# Swapping residues in a minibinder against NusG

The target is the antitermination protein NusG from Eggerthellaceae.

Target sequence: MHAPVARFVVQVVPSREDAAARRVAALGGDAVQACFPLRRQMLRKKAGAWSYALEPLFPGYLFLASDDPEAVDQALRRSTQPDLVLGADGRLATLSDAEAALVRALADAEGVVRSSRGRIVEGDLVVESGPLVGLERLVRRVDRHHRAAWLDPSCAAEVLLGVDPSRVAASVLPAASHGIKVGLEVVSKS

Starting binder: MTVEEAIAALWEMRLLELMAAYQEAYQDADSEDPDFQRYYKAVTERKDERLIEAAREARGLRR

The two are predicted to dock like this:
């Protein structure tokens, strides 16, 4: 199993992610195996009806897979067009193992974090479908009214990679940050 | 949590944590609250610094 892993991040102009991804792929050529923004599937209510919407998960960022990241970095550095790809000295950044594992666990093959569905059983969240199945421990907050959950990425090393919790820095996310927001529908009937 | 505590926490965050903190703050970038604007400036600067560090790591330039 050698599917490319999107371990790299490129900062781009927010709202221009699709155009920037095409530019990065053109600049990097065969060295770019994949380059895409992450999107999240959210339930939204309009005119009394619920429907799914796709929206950026991290506006202003692309995730990139490459077996030759130095070639990609060099190609991006030669580009001086700051209207799409940002960062003079930090154009191609690396995710940690835990961060890459989290992205891979959440996103489908199209870079979409699908909305999960679950219920509360004896006070505990149980996810029944979607990317959060088995990952309930990452969920730090649920907003049932807005069909959303916030994930704590600091837990990823322990939850996804089995790293000893004594070797993982404690979560430092202040309440104002809330973590990574994704879709979660909690049904009340069980 | 005070604004100073929130700013201090940024120094312990990894890239995805900073990206998440920045994106949440970005939602309120036009806030007139001076404490929020101090935080927003801090998260923006720390996020940019971390991106540079991670990019240098990718190139093997960290010394």
């Amino acid at each position: 199993m050698h599917a490319p892993v999107a371990r790299f991040v490129v900062q781009v102009v927010p709202s221009r992610e699709d155009a920037a991804a095409r530019r990065v792929a053109a600049l990097g050529g065969d060295a770019v195996q994949a380059c895409f923004p992450l999107r999240r599937q959210m339930l939204r209510k309009k005119a009394g009806a619920w429907s799914y919407a796709l929206e950026p998960l991290f506006p202003g960022y692309l995730f990139l897979a490459s077996d030759d990241p130095e070639a990609v970095d060099q190609a991006l550095r030669r580009s001086t067009q700051p209207d799409l790809v940002l960062g003079a000295d930090g154009r191609l950044a690396t995710l940690s193992d835990a961060e890459a594992a989290l992205v891979r666990a959440l996103a489908d093959a199209e870079g979409v974090v699908r909305s999960s569905r679950g219920r509360i059983v004896e006070g505990d969240l149980v996810v029944e479908s979607g990317p959060l199945v088995g990952l309930e421990r990452l969920v730090r907050r649920v907003d049932r009214h807005h069909r959303a959950a916030w994930l704590d990425p600091s837990c990823a090393a322990e939850v996804l990679l089995g790293v000893d919790p004594s070797r993982v820095a404690a979560s430092v996310l202040p309440a104002a940050s809330h973590g990574i927001k994704v879709g979660l529908e909690v049904v009340s009937k069980s | 949590m005070t604004v100073e505590e929130a700013i201090a926490a940024l120094w312990e965050m990894r890239l995805l944590e900073l990206m998440a903190a920045y994106q949440e703050a970005y939602q309120d970038a036009d806030s007139e609250d001076p404490d929020f604007q101090r935080y927003y400036k801090a998260v923006t600067e720390r996020k940019d610094e971390r991106l540079i560090e991670a990019a240098r790591e990718a190139r093997g330039l960290r010394r």

All structures here are models, and whether a swap strengthens, weakens or maintains binding is computed rather than measured.

## Helix 2 and the surrounding fold

Round 1 tries Glu24Gln, which is predicted to be harmless but brings no clear gain. Glu24, in the binder's helix 2, rests against target Ser177 and His178, while the glutamine lies against target Trp150. Binder Met1 also picks up target Val172. The neutral amide seems to trade one set of neighbors for a comparable one, so the starting design remains the parent sequence, the one on which the next swap is made.

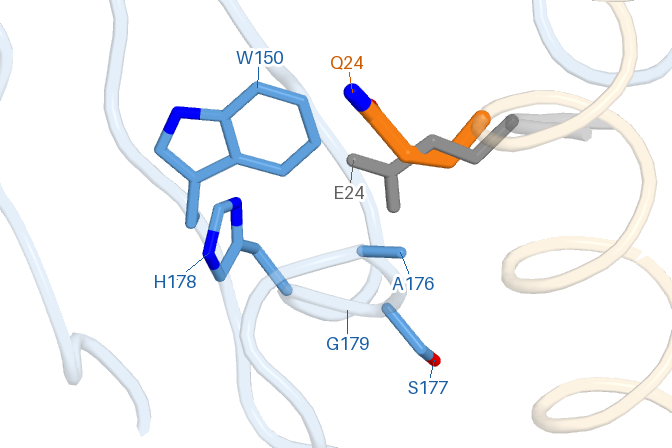
Glu24Gln, with the old side chain in gray, the new one in orange, and target residues including Trp150, Ser177 and His178 in blue. Throughout, dashed lines are the polar contacts of just the one model drawn; the text goes by what most predictions agree on, which may be fewer bonds.

In round 2, Arg14Tyr is strongly disfavored by the calculation. Arg14 sits in the loop just before helix 2 and only grazes target Glu99. With tyrosine there, the binder cannot be placed reliably on the target. So faint a contact hardly explains the loss; perhaps the loop cannot accommodate a rigid aromatic ring.

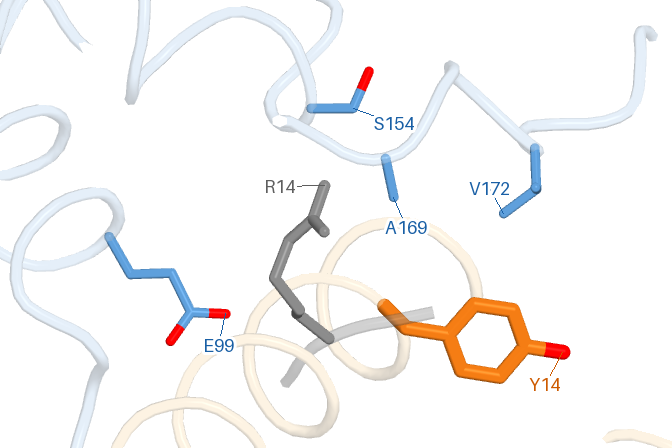
Arg14Tyr overlaid on the parent pose, with target Glu99, Ser154, Ala169 and Val172.

Round 3, Tyr39Ile, is predicted to diminish binding sharply. Tyr39 in helix 3 has no lasting contact with the target, yet the variant has no dependable binding mode. The contacts do not explain this, though a β-branched isoleucine might disturb the binder's own packing.

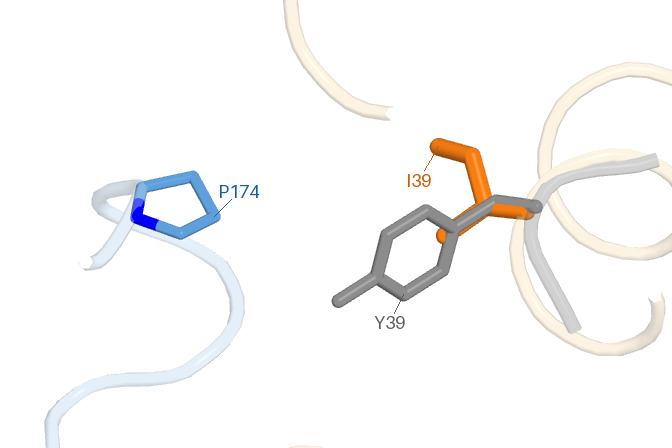
Tyr39Ile superimposed on the parent pose, with target Pro174.

Gln23His, in round 4, is predicted to boost binding. Both side chains lean from helix 2 onto target Pro59, and binder Arg14 now settles against target Glu99. Aromatic rings often stack well on proline, so histidine may make better use of the same contact than a flexible amide does. His23 joins the parent sequence.

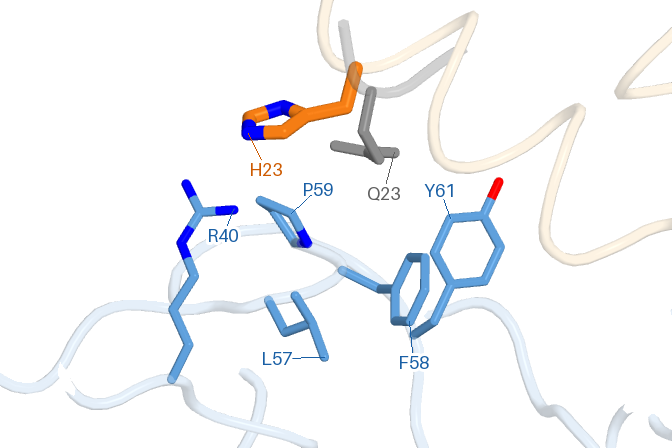
Gln23His beside target Phe58, Pro59 and Tyr61.

Round 5 tests Ala20Glu, and the swap is predicted to be very harmful. The methyl group of Ala20, a turn earlier in helix 2, fits against target Ile180; with glutamate, no convincing complex emerges. A likely reason is that this spot offers little room for a longer side chain and little compensation for burying a charge.

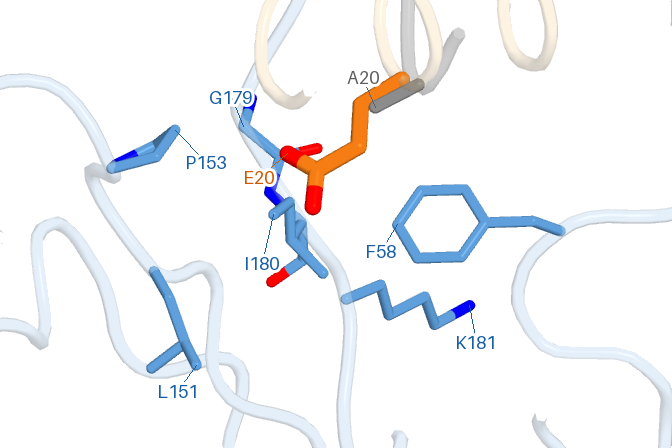
Ala20Glu laid onto the parent pose, among target Phe58, Leu151, Pro153 and Ile180.

## The N-terminus and the entry to helix 2

Round 6 applies Arg14Tyr to the His23 parent sequence, where it is heavily disfavored by the calculation. This time the arginine being replaced sits fully against target Glu99. As before, the tyrosine variant cannot be positioned with any certainty, so His23 does not rescue it.

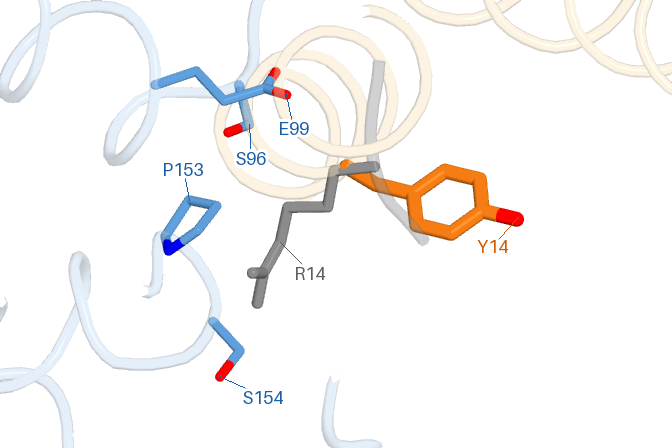
Arg14Tyr overlaid on the parent pose, with target Ser96, Glu99, Pro153 and Ser154.

In round 7, Met1Glu is predicted to diminish binding greatly. The binder's first residue lies against target Pro174, and the glutamate variant yields no trustworthy pose. Methionine's flexible, nonpolar side chain suits a proline ring, whereas a carboxylate prefers water. This terminus may therefore be a working part of the interface.

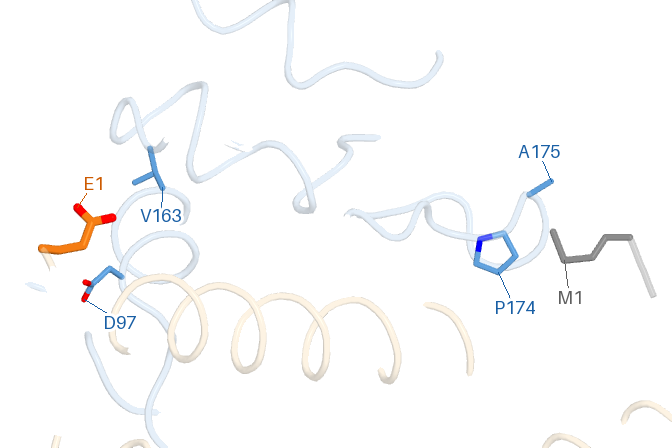
Met1Glu superimposed on the parent pose, with target Asp97, Val163, Pro174 and Ala175.

Round 8 brings Leu15Lys, which is predicted to be severely harmful. At the start of helix 2, Leu15 touches target Val9 and makes a backbone hydrogen bond to target Glu99. Lysine might look like a good partner for that acid, but the variant has no reliable placement. Since the existing bond uses the backbone, the side chain's job is probably hydrophobic packing, which a charged group does poorly.

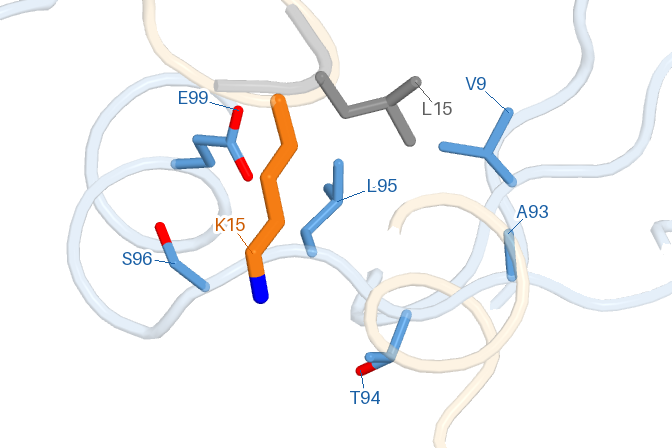
Leu15Lys laid onto the parent pose, near target Val9, Leu95 and Glu99.

## Helix 3 and the C-terminal tail

Glu57Asn, in round 9, is disfavored by the calculation. Glu57 in helix 3 just brushes target Thr94, and asparagine makes no persistent contact. That small difference explains little. Asparagine is a poorer helix former than glutamate, so the cost may lie within the binder.

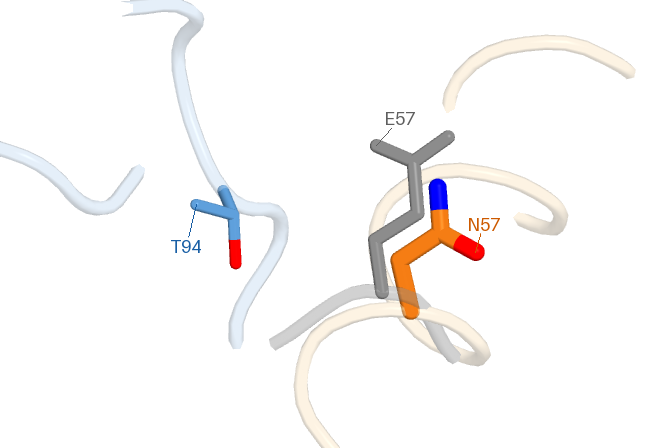
Glu57Asn with target Thr94.

Round 10, Arg62Tyr, is predicted to boost binding substantially. Arg62, in the tail after helix 3, has no stable partner on the target. Tyrosine lies against target Pro69, Glu70 and Asp73 and forms a hydrogen bond to Asp73. Nearby, binder Ala58 gains contact with target Ala93, and binder Leu61 with target Phe8.

Charge alone would suggest arginine for a patch with two acids. Tyrosine, however, offers both a flat ring for packing and a hydroxyl for the carboxylate, and it plausibly anchors the whole end of the helix. Tyr62 is carried forward with His23.

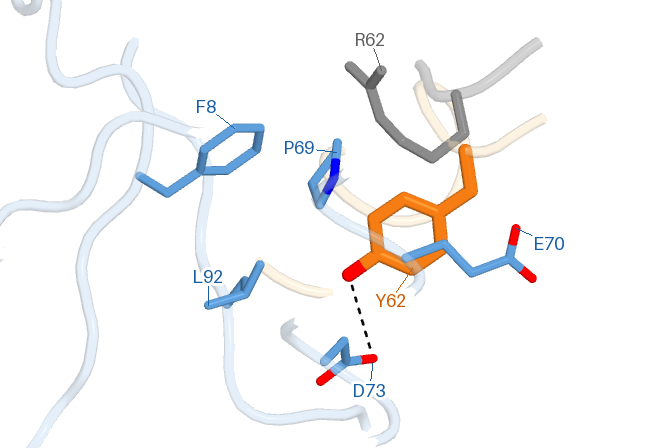
Arg62Tyr with target Phe8, Pro69, Glu70, Asp73 and Leu92.

## Helices 1 and 2 and the loop between them

In round 11, Ala20Asp is strongly disfavored by the calculation. Alanine's contact with target Ile180 disappears, the aspartate finds no steady partner, and the binder docks differently. Both acids have now failed here, so shortening the side chain is no remedy. The site appears to want something small and nonpolar.

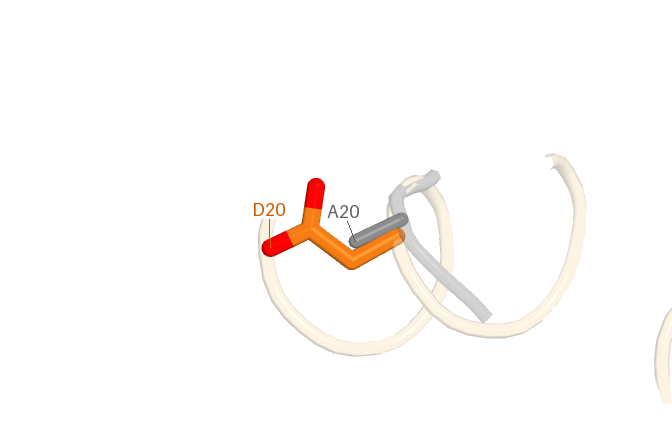
Ala20Asp with the parent binder laid onto the new pose, and no target residue close enough to draw.

Round 12 puts Arg14Tyr into the parent sequence carrying His23 and Tyr62, and it is predicted to be very harmful. Arginine's contact with target Glu99 again gives way to a complex too uncertain to interpret. The same result on three backgrounds suggests a local problem that added contacts elsewhere cannot offset.

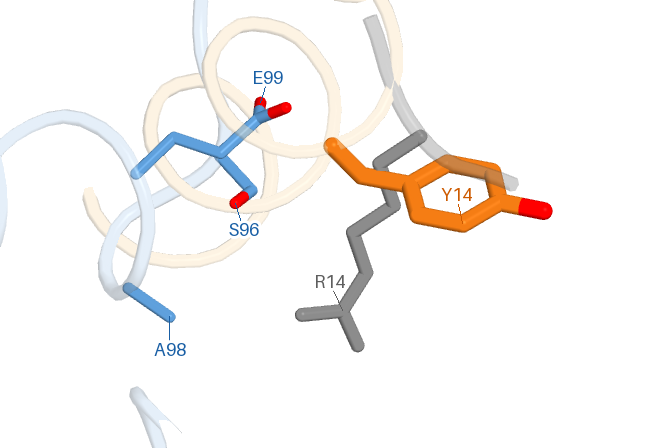
Arg14Tyr overlaid on the parent pose, with target Ser96, Ala98 and Glu99.

Ala9Glu, the swap in round 13, is predicted to diminish binding markedly. Ala9 in helix 1 touches target Val172 in the starting model but has no regular contact in the current parent sequence. Glutamate makes none either, yet the binder adopts another pose. Direct contacts give no explanation; the larger, charged residue may upset how helix 1 sits.

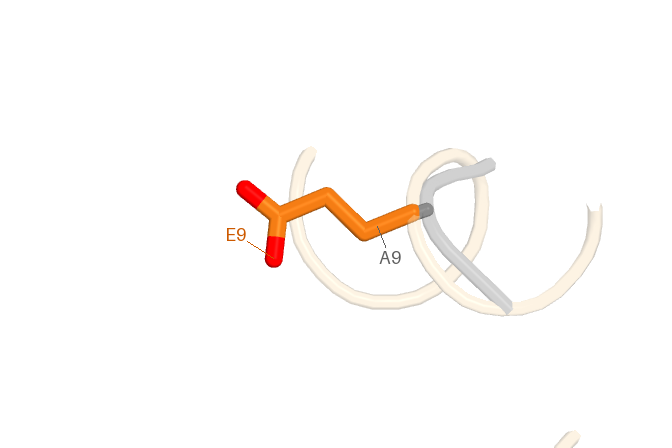
Ala9Glu with the parent binder superimposed on the new pose, and no target residue within drawing range.

## The far end of helix 3

Round 14 tries Arg56Leu, which is heavily disfavored by the calculation. Arg56 forms a salt bridge with target Asp89 in the starting model, though by now it only skims that residue. Leucine marginally reaches target Arg91 instead, and binder Leu51 moves from target Tyr61 to Gln11. The penalty may reflect both the lost positive charge near Asp89 and Leu51 leaving its aromatic partner.

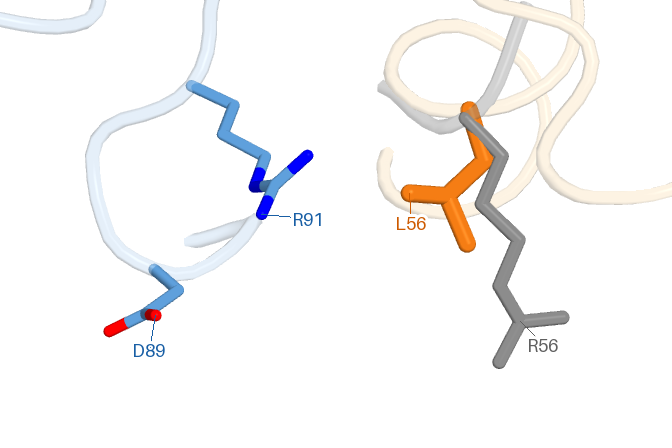
Arg56Leu beside target Asp89 and Arg91.

In round 15, Ala58Asn is predicted to be highly harmful. Ala58 nestles against target Phe8, Ala93 and Thr94. Asparagine keeps Phe8 and adds hydrogen bonds to target Thr94 and the backbone of target Leu92. Meanwhile, binder Ala54 loses its backbone-to-backbone hydrogen bond with Thr94, binder Leu61 leaves Phe8, and binder Arg14 leaves target Glu99. The larger side chain probably wedges a close fit apart, costing more than its new bonds return.

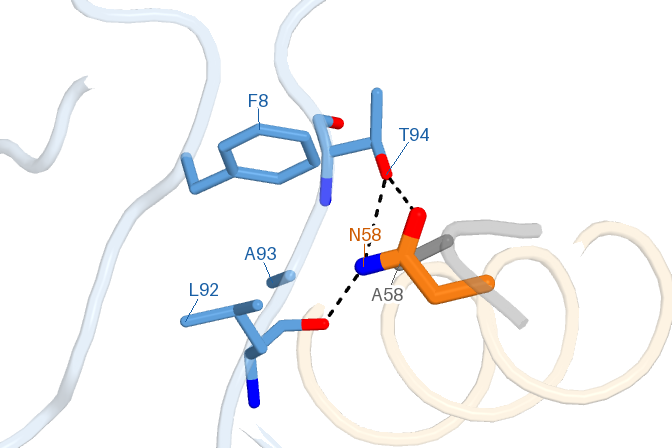
Ala58Asn among target Phe8, Leu92, Ala93 and Thr94.

Round 16 tests Ala58Asp, which is predicted to diminish binding, though less severely. Aspartate holds none of alanine's contacts with target Phe8, Ala93 and Thr94. Binder Ala55 now meets target Arg91, and binder Glu24 loses target Trp150. Binder Arg59 shifts onto target Phe8 and Pro69, escaping the like charge of target Arg77 but giving up a hydrogen bond to the backbone of target Asp89. Both swaps suggest that the interface must rearrange to admit a larger, polar residue, and Ala58 stays.

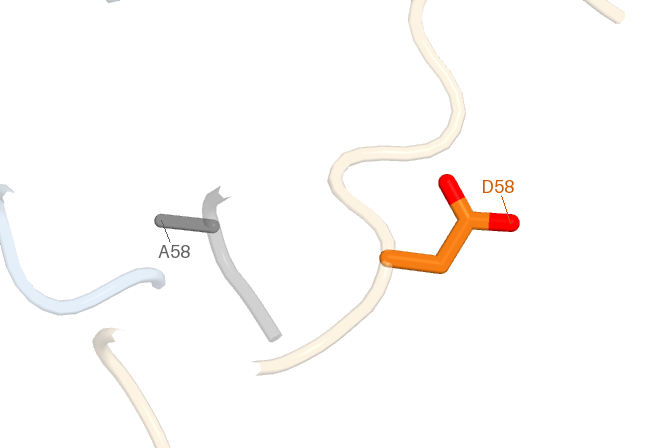
Ala58Asp with the parent binder laid onto the new pose, and no target residue near enough to show.

## The loop facing target Glu99

Arg14Asp, in round 17, is favored by the calculation. Like the arginine, aspartate rests against target Glu99, although this now brings two negative charges together. Binder Glu24 also gains contact with target His178. Charge pairing clearly does not explain the result. Aspartate is good at capping the N-terminus of a helix, and position 14 directly precedes helix 2, so it may steady the turn whose backbone binds Glu99. A tyrosine would be poorly suited to that role. Asp14 enters the parent sequence.

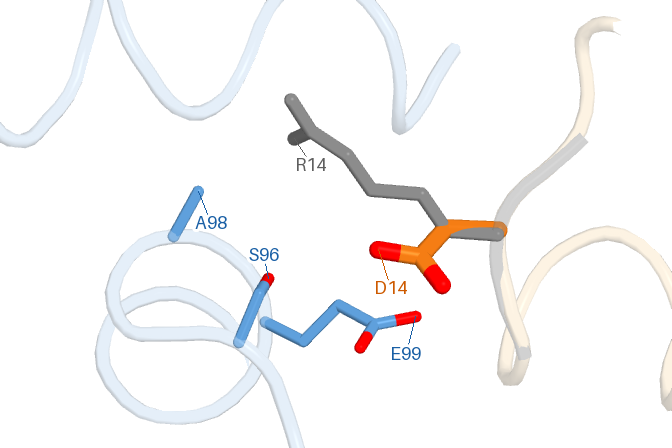
Arg14Asp with target Ser96, Ala98 and Glu99.

## The whole interface

The best design is Arg14Asp+Gln23His+Arg62Tyr. It is strongly favored by the calculation over the starting binder, and its interface is modelled with confidence.

Final sequence: MTVEEAIAALWEMDLLELMAAYHEAYQDADSEDPDFQRYYKAVTERKDERLIEAAREARGLYR

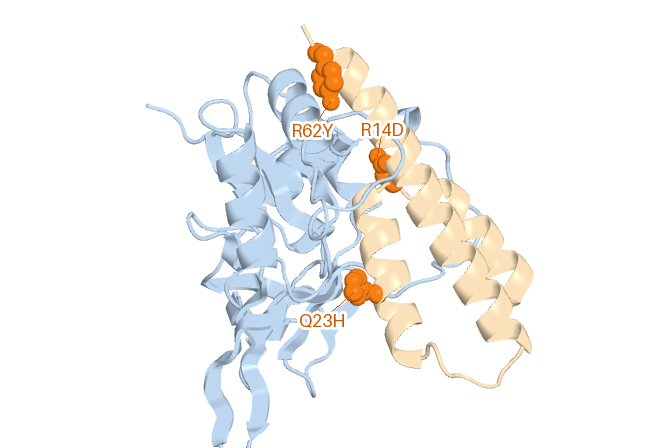
The final complex, with the target in pale blue, the binder in pale orange, and the side chains of Asp14, His23 and Tyr62 as orange spheres.

The predictions favor a nonpolar face on helix 2. Binder Leu16 meets target Phe58, Phe63 and Leu95, Met19 meets target Phe58 and Tyr61, and a small Ala20 fits against target Ile180. The backbones of Leu15 and Leu16 bond to target Glu99, with aspartate the best residue tried just before them. Histidine is preferred over glutamine against target Pro59, while position 24 accepts an acid or an amide. Binder Glu17, never varied, pairs with target Arg140.

Along helix 3 and the tail, the models favor keeping Leu51 on target Tyr61, arginine at 56, glutamate at 57, and a compact Ala58 that leaves Ala54 bonded to the backbone of target Thr94. The largest predicted gain comes from a ring with a hydrogen-bond donor at 62, against target Pro69, Glu70 and Asp73.

The predictions argue against charged replacements for the binder's nonpolar Met1, Ala9, Leu15 and Ala20, larger polar residues at 58, and tyrosine at 14. They also call for care with residues such as binder Tyr39, which can matter without any steady contact with the target.